Side-chain preferences of a minibinder against a Streptomyces DUF4145 domain

The site on this DUF4145 domain-containing protein from Streptomyces poses a mixed chemical problem. Leucines, valines and a tryptophan offer nonpolar surface, but they lie among polar side chains and loops with exposed backbone. A binder has to cover the former without stranding the hydrogen-bonding groups of the latter. All structures and binding outcomes described here are predicted by computation, and none has been measured.

The target sequence is MTIGTTGNPAGGDDEQVRRLAAGSSNFGHLIGHEPLLVTLGCAAESYVHTDPHAAMVKARLFGEIMAKHLVTLVNVTVPGARQVDRINALTRAGVLVPQVGAWFEGIRTTGNRAVHEYYANVRAALQAVEACFRLGDWLHRSLDQTDTTHRVFLAPAPPSA

The starting design, a helical minibinder of 63 residues, is MKKDFTEEELKEIVKAAIEYKKTGSKEALEILLKYAQEFSGDPLEILAAYIEIMKRAEKALNQ

The two are predicted to dock like this:
């Protein structure tokens, strides 16, 4: 019994999340599927230049939430609690084609470096955020097949001098 | 490129959906994803196709 849809067609009632969604061409359209993806994606893209470590950590969390969402949608059994276990289970089930799997893996390995090695790099942060965008676009197209918008990743601009 | 399933195909899909929901059978999921791939033809659309197939199975069960 999934009563979580208490008359909220967009899936998010939080005024803050709606404001984030309105301001993000990269992630705003995800609000109707999972508002946490909007929060994490917007945070990641906002940090790319000012705190690339934080951006990579937020991208890592975005990937984890996305994988958990897919596990629930397809009802895949996952034998462990790590992100690699979720990615592997979804791949073996046939849900993740190689390109989608590569986006997940890139986010995971980059995020693990940020967390475990205190690695910070603007280029790596940009690549991770772009992979999050591509995962989100793929999910949105899968869940809302009437939306034919061709979305292009808008790389966050460096801060003004 | 959308495919209408035959009565026999829909029965197999419904049977697999029930089995998968009840037991998590890998064999049942393989059947469901096989039909999802045939329905779509595009590998990137397999998730969309799976969701549609499960919706059709649920509808058939409520008849």
């Amino acid at each position: 019994m999934t009563i979580g849809t208490t008359g909220n067609p967009a899936g998010g009632d939080d005024e803050q999340v709606r404001r984030l969604a309105a301001g993000s061409s990269n992630f705003g359209h995800l609000i109707g599927h999972e508002p946490l993806l909007v929060t994490l994606g917007c945070a990641a893209e906002s940090y790319v230049h000012t705190d690339p470590h934080a951006a990579m950590v937020k991208a890592r969390l975005f990937g984890e939430i996305m994988a958990k969402h897919l596990v629930t949608l397809v009802n895949v059994t996952v034998p462990g609690a790590r992100q690699v276990d979720r990615i592997n289970a979804l791949t073996r089930a046939g849900v993740l084609v190689p390109q989608v799997g590569a986006w997940f893996e890139g986010i995971r390995t980059t995020g693990n470096r940020a967390v475990h090695e205190y690695y910070a790099n603007v280029r790596a942060a940009l690549q991770a955020v772009e992979a999050c965008f591509r995962l989100g676009d793929w999910l949105h197209r899968s869940l809302d097949q009437t939306d034919t918008t061709h979305r292009v990743f808008l790389a966050p601009a460096p801060p003004s001098a | 490129m959308k495919k209408d399933f035959t009565e026999e195909e829909l029965k197999e899909i419904v049977k697999a959906a029930i089995e998968y929901k009840k037991t998590g059978s890998k064999e049942a999921l393989e059947i469901l994803l096989k039909y999802a791939q045939e329905f779509s033809g595009d590998p990137l659309e397999i998730l969309a196709a799976y969701i549609e197939i499960m919706k059709r199975a649920e509808k058939a069960l409520n008849q």

Each variant is made from, and compared with, the best design up to that point, called the template. Mutations always refer to the binder.

The first variant, Y50F, removes the hydroxyl from a helix 3 tyrosine that rests against target Val74. It scores below the template and yields no reliable pose. Since the ring is retained, the hydroxyl may matter, although the starting contacts show no hydrogen bond that would explain this.

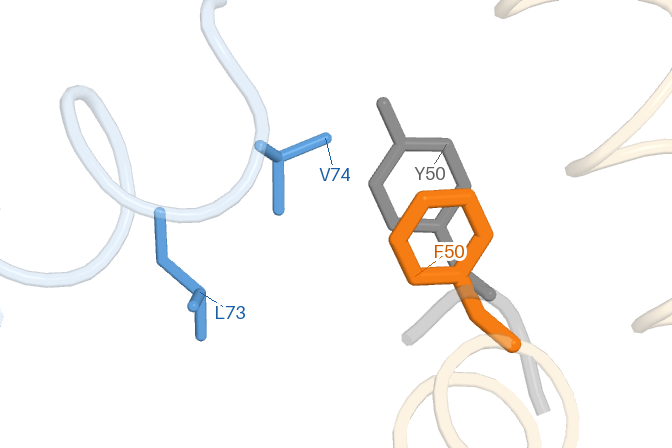
Y50F near target Leu73 and Val74, with the old side chain in gray, the new one in orange and target residues in blue. Here and below, any dashes link polar atoms that lie close in one sampled model; only those that persist from model to model count as bonds in the text.

Y50E exchanges the same ring on Val74 for a carboxylate. Predicted binding is greatly reduced, and the binder cannot be placed with confidence. Glutamate probably offers too little nonpolar surface to the valine and would be costly to bury there.

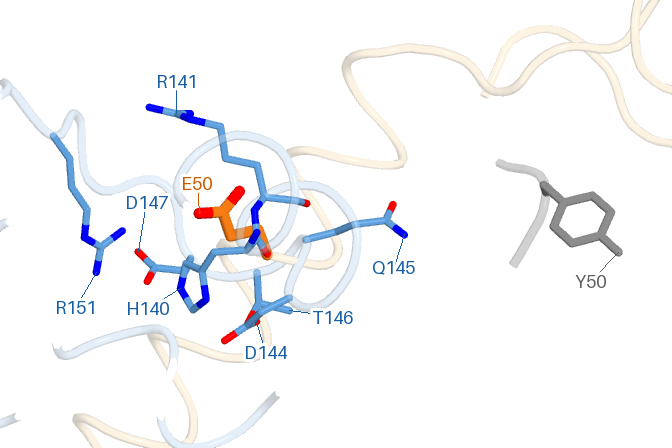
Y50E laid onto the template's pose, with target residues including His140, Arg141, Asp144 and Arg151.

Y50L, again at the Val74 contact, is paired with I51T, whose isoleucine only grazes target Ser142 and Leu143. The result is a large predicted loss, with no dependable model of the complex. Both side chains shrink, which may thin the nonpolar face of helix 3, but their effects cannot be separated.

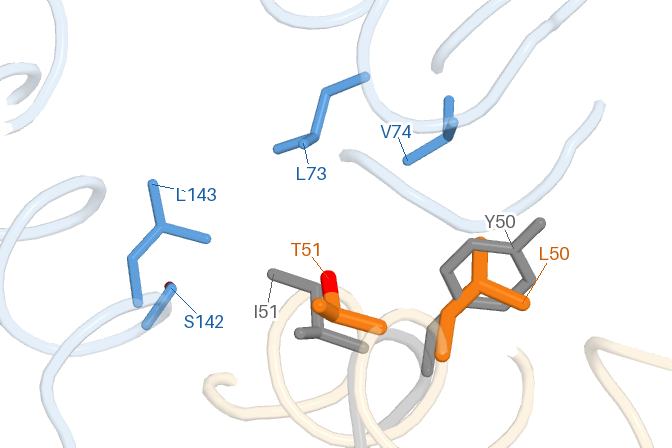
Y50L and I51T with target Leu73, Val74, Ser142 and Leu143.

L44F alters a helix 3 residue that hydrogen-bonds through its backbone to target Trp138. The mutation is predicted to be tolerated, scoring about level with the template, and is not carried forward. Phe44 keeps that bond and adds packing against target Val97, Gln99, Val100 and Trp103. There is evidently room for a ring in the model, but the extra contact brings no clear benefit.

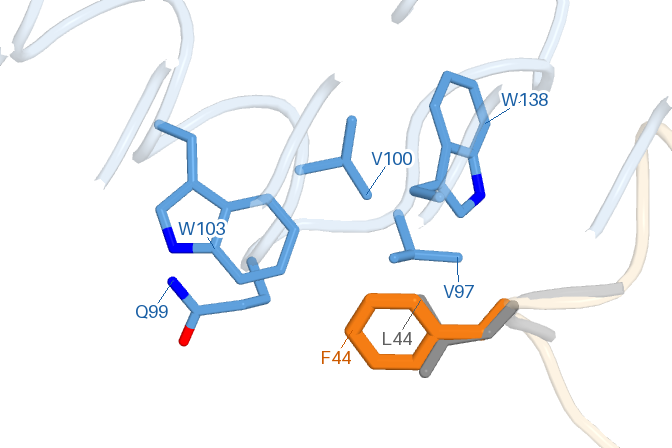
L44F among target Val97, Gln99, Val100, Trp103 and Trp138.

L44Y changes that same partner of Trp138, while I46V shortens a residue in marginal contact with target Gly94. Predicted affinity decreases, and the pose becomes uncertain. Because phenylalanine is accommodated at 44, ring size alone is an unlikely cause; the added hydroxyl or the smaller residue at 46 could be responsible.

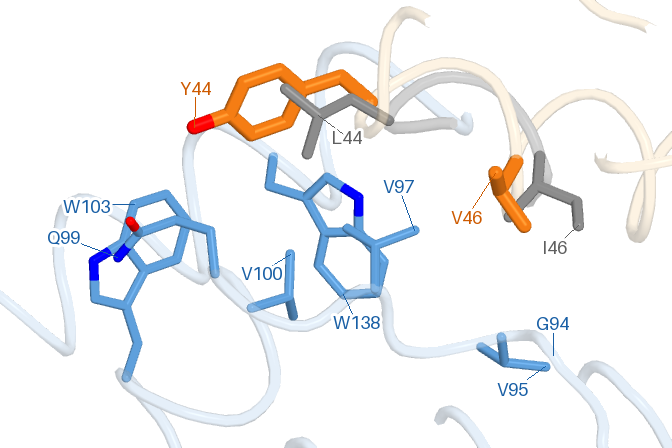
L44Y and I46V with target Gly94, Val95, Val97, Gln99, Val100, Trp103 and Trp138.

Y20A and Y50I replace two tyrosines. Tyr20, on helix 1, hydrogen-bonds to the backbone of target Val74 and Asn75 and lies against Asn75, while Tyr50 covers Val74. This variant scores below the template, without a trustworthy pose. Alanine cannot supply the side-chain hydrogen bonds, but every variant replacing Tyr50 has also fared poorly, so either change could account for the result.

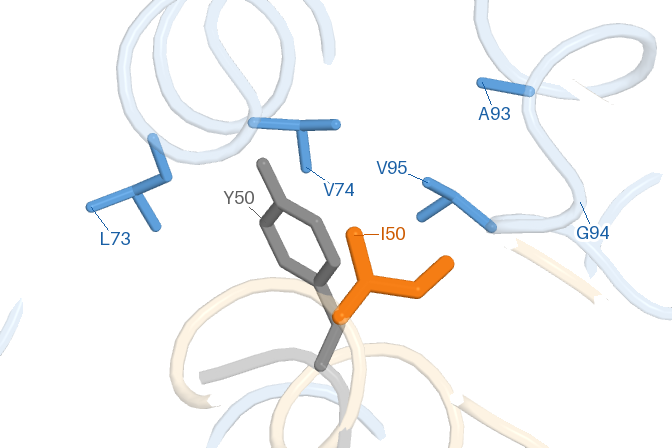
Y50I near target Leu73, Val74, Ala93, Gly94 and Val95.

L33M substitutes an unbranched side chain for the helix 2 leucine that sits on target Ala93. Predicted binding is greatly improved, and this variant becomes the template. Met33 lies over the target loop at Gly94 and Val95. Elsewhere, binder Leu44 now packs against Gln99 and Trp138, and binder Leu47 against Leu73. The longer, flexible methionine probably fits the flat surface at the glycine and lets helix 3 settle more closely.

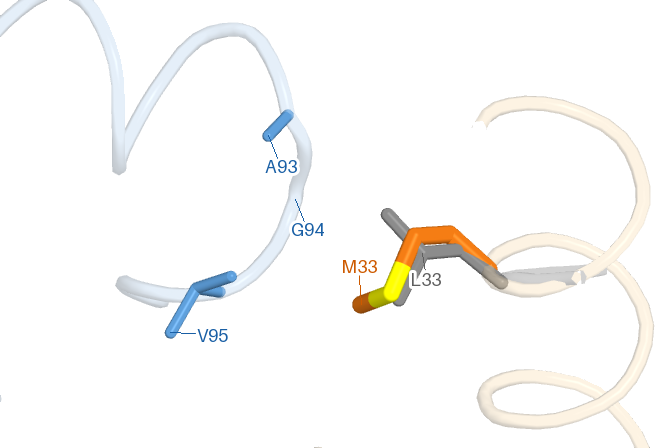
L33M beside target Ala93, Gly94 and Val95.

L44P and I51M come next. Leu44 now contacts target Gln99 and Trp138 while keeping its backbone bond, and Ile51 brushes Leu73, Ser142 and Leu143. The pair is predicted to be highly damaging, and no pose is well supported. Proline lacks an amide hydrogen and could disturb the backbone interaction with Trp138, though Met51 may contribute.

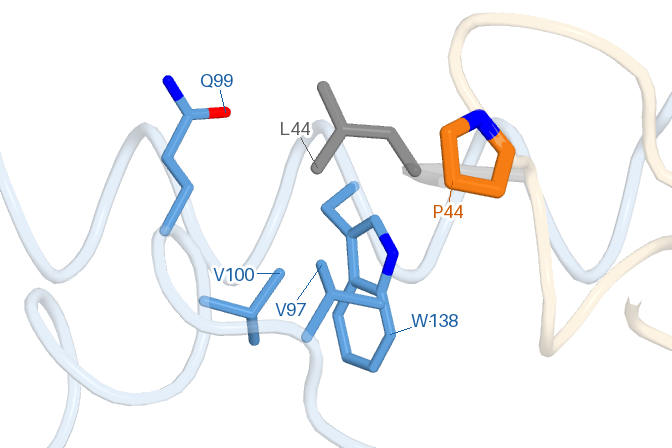
L44P laid onto the template's pose, with target Val97, Gln99, Val100 and Trp138.

I46L and E52P change two peripheral residues of helix 3, which lightly touch target Gly94 and Val97, and target Gln145, respectively. Predicted affinity decreases sharply, leaving the binder's position unresolved. A mid-helix proline could distort the main binding helix, although it is not tested apart from Leu46.

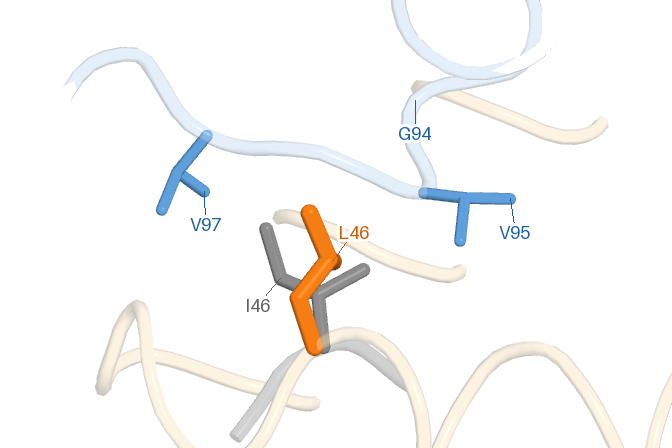
I46L near target Gly94, Val95 and Val97.

L44E and A48E introduce two acids. Leu44 meets target Gln99 and Trp138, and Ala48 fits against Ser142 and Gln145, with a backbone hydrogen bond to the latter. The variant scores far below the template and has no convincing pose. Charges at these closely packed positions would likely lose water without adequate compensation.

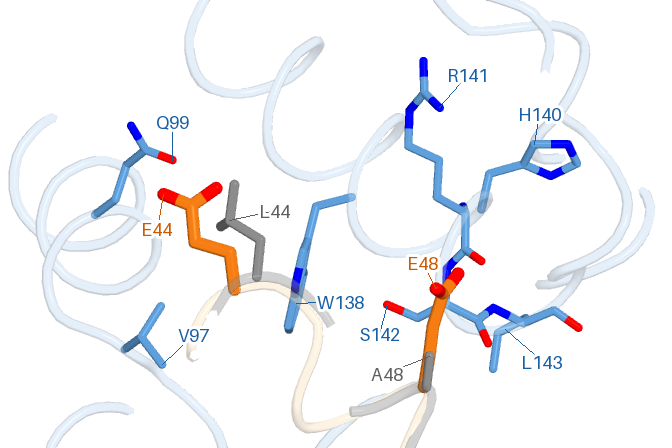
L44E and A48E laid onto the template's pose, with target residues including Val97, Gln99, Trp138, Arg141 and Ser142.

L29F enlarges a helix 2 residue that skims target Val74, Val76 and Ala93, and E52A trims the glutamate near Gln145. A large predicted loss follows. Phe29 packs against Ala93 and Ala52 remains at the fringe of Gln145, but binder Met33 loses Val95. The ring may displace the neighbouring methionine, though removal of the glutamate could also matter.

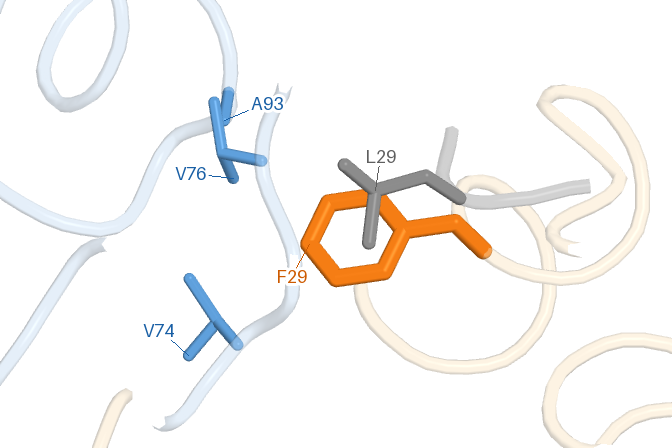
L29F with target Val74, Val76 and Ala93.

M33R places a positive charge where methionine covers target Gly94 and Val95. Predicted binding is severely reduced, and no bound arrangement is credible. Arginine is also long and flexible, so reach alone seems insufficient; this patch probably favors a nonpolar tip.

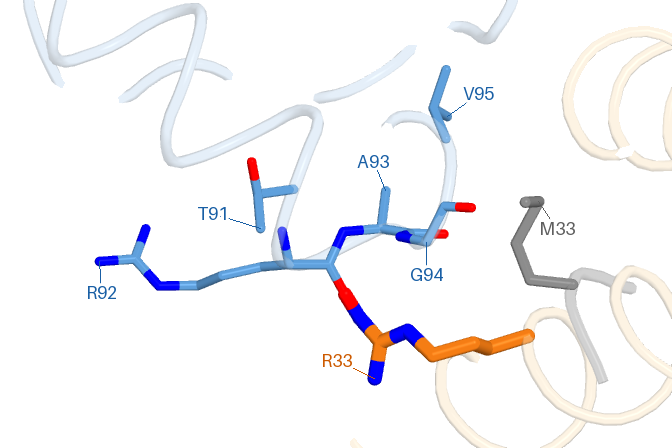
M33R beside the target segment from Thr91 to Val95.

A48T adds a branched side chain at the alanine against target Ser142 and Gln145. Despite its modest size, the mutation is predicted to be strongly damaging. Thr48 still touches both residues, but the backbone hydrogen bond to Gln145 is gone. Added bulk probably prevents the close approach that alanine allows.

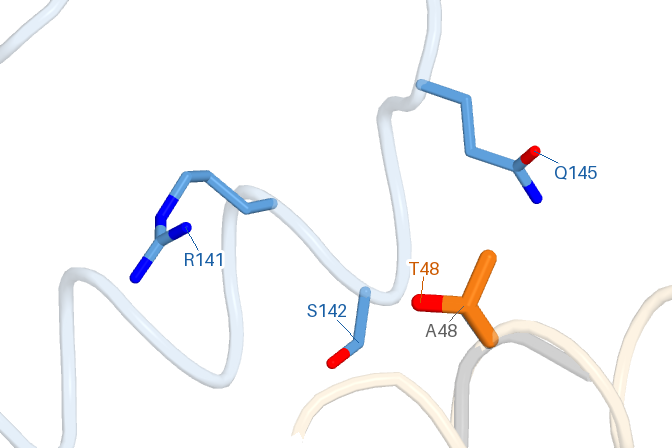
A48T with target Arg141, Ser142 and Gln145.

L29I reshapes the residue loosely adjoining target Val74, Val76 and Ala93, and P43Y replaces the proline resting on Val97. The combination scores far below the template, with the docking left in doubt. Proline may help define the start of helix 3, and tyrosine may crowd the target, but neither mutation is isolated.

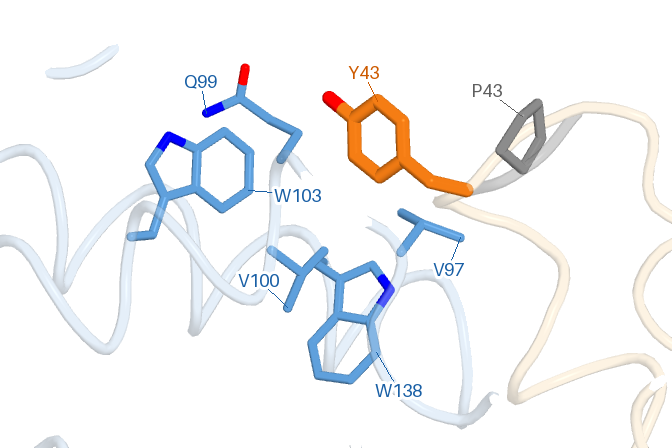
P43Y near target Val97, Gln99, Val100, Trp103 and Trp138.

M33Q makes the contact with target Gly94 and Val95 polar, while E38K reverses a helix 2 charge that has no persistent target partner. Predicted affinity falls steeply, and the complex is not reliably modelled. A polar group at 33 is a plausible cause, consistent with M33R, although an effect of Lys38 cannot be excluded.

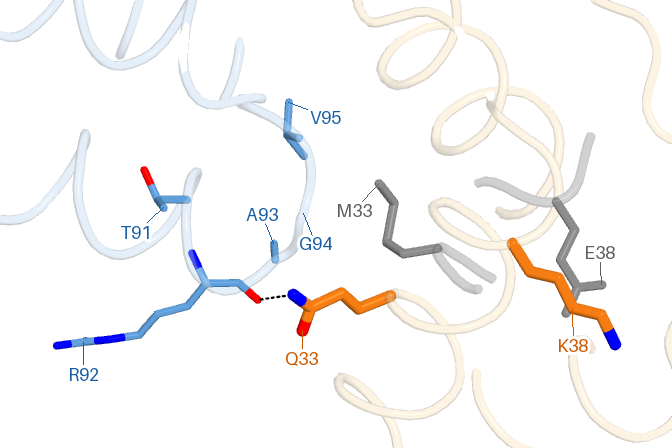
M33Q and E38K, with the target segment from Thr91 to Val95.

A48R puts a long, charged side chain in place of the alanine at target Ser142 and Gln145. Predicted binding is reduced. Arg48 contacts both residues but, like threonine, lacks the backbone bond to Gln145. Binder Met33 also leaves Gly94 and Val95 as Leu29 moves onto Ala93, suggesting that bulk at 48 shifts the whole binder.

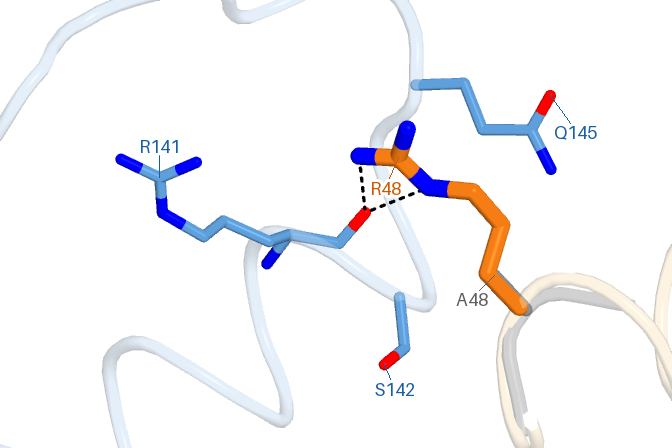
A48R with target Arg141, Ser142 and Gln145.

Y20H introduces a smaller polar ring at the tyrosine bonded to the backbone of target Val74 and Asn75. The mutation is predicted to be advantageous and joins L33M in the template. His20 retains the hydrogen bond to Val74 and the packing on Asn75, but not the bond to the Asn75 backbone. Binder Leu29 gains contact with Val74, while Leu47 loses Leu73. The shorter ring may draw the binder closer to this part of the target.

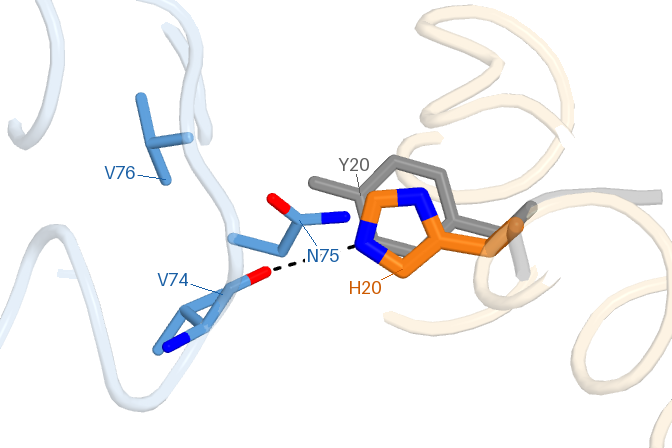
Y20H beside target Val74, Asn75 and Val76.

F39A and S40T alter the end of helix 2 and the following loop, where neither residue makes lasting contact with the target. The pair gives a predicted gain, and both mutations are kept. The new residues also stay clear of the target, so contacts do not explain the result. An effect on the turn into helix 3 is possible.

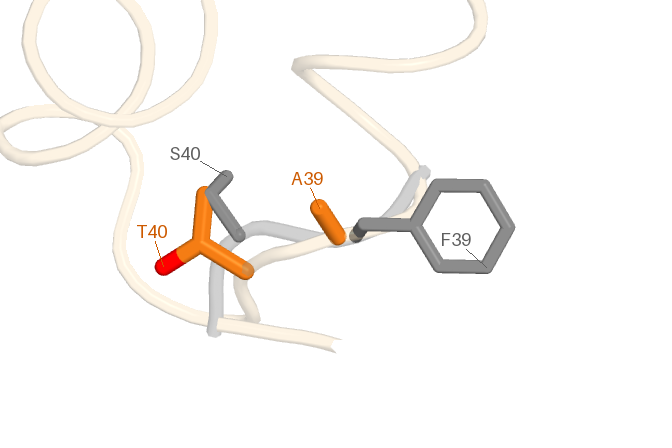
F39A and S40T, with no target residue close enough to be drawn.

The best design overall carries Y20H, L33M, F39A and S40T, scores far above the starting design and has a confidently predicted interface. Its sequence is MKKDFTEEELKEIVKAAIEHKKTGSKEALEILMKYAQEATGDPLEILAAYIEIMKRAEKALNQ

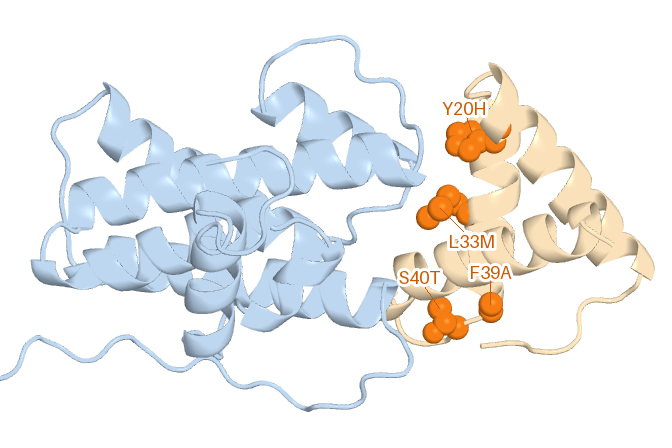
The whole final complex, with the target in pale blue, the binder in pale orange and the side chains that differ from the start as orange spheres.

The predictions favor a largely nonpolar binding face with hydrogen bonds at its edges. On helix 1, binder position 20 is best served by histidine, bonding to the backbone of target Val74. On helix 2, Leu29 meets Val74, and methionine at 33, the source of the largest predicted gain, covers Gly94 and Val95. Helix 3 carries the rest: Pro43 on target Val97, Leu44 on Trp138, Leu47 on Trp138 and Ser142, Ala48 on Ser142 and Gln145, Tyr50 on Val74, and Ile51 on Leu73 and Leu143. Position 44 accepts leucine or phenylalanine, 48 prefers to stay small, and 50 prefers tyrosine even to phenylalanine.

The predictions disfavor arginine at 33, larger residues at 48 and replacement of Tyr50. Less certainly, because the evidence comes from paired mutations, they also disfavor glutamine at 33, an acid at 44, a ring at 29 and new prolines in helix 3.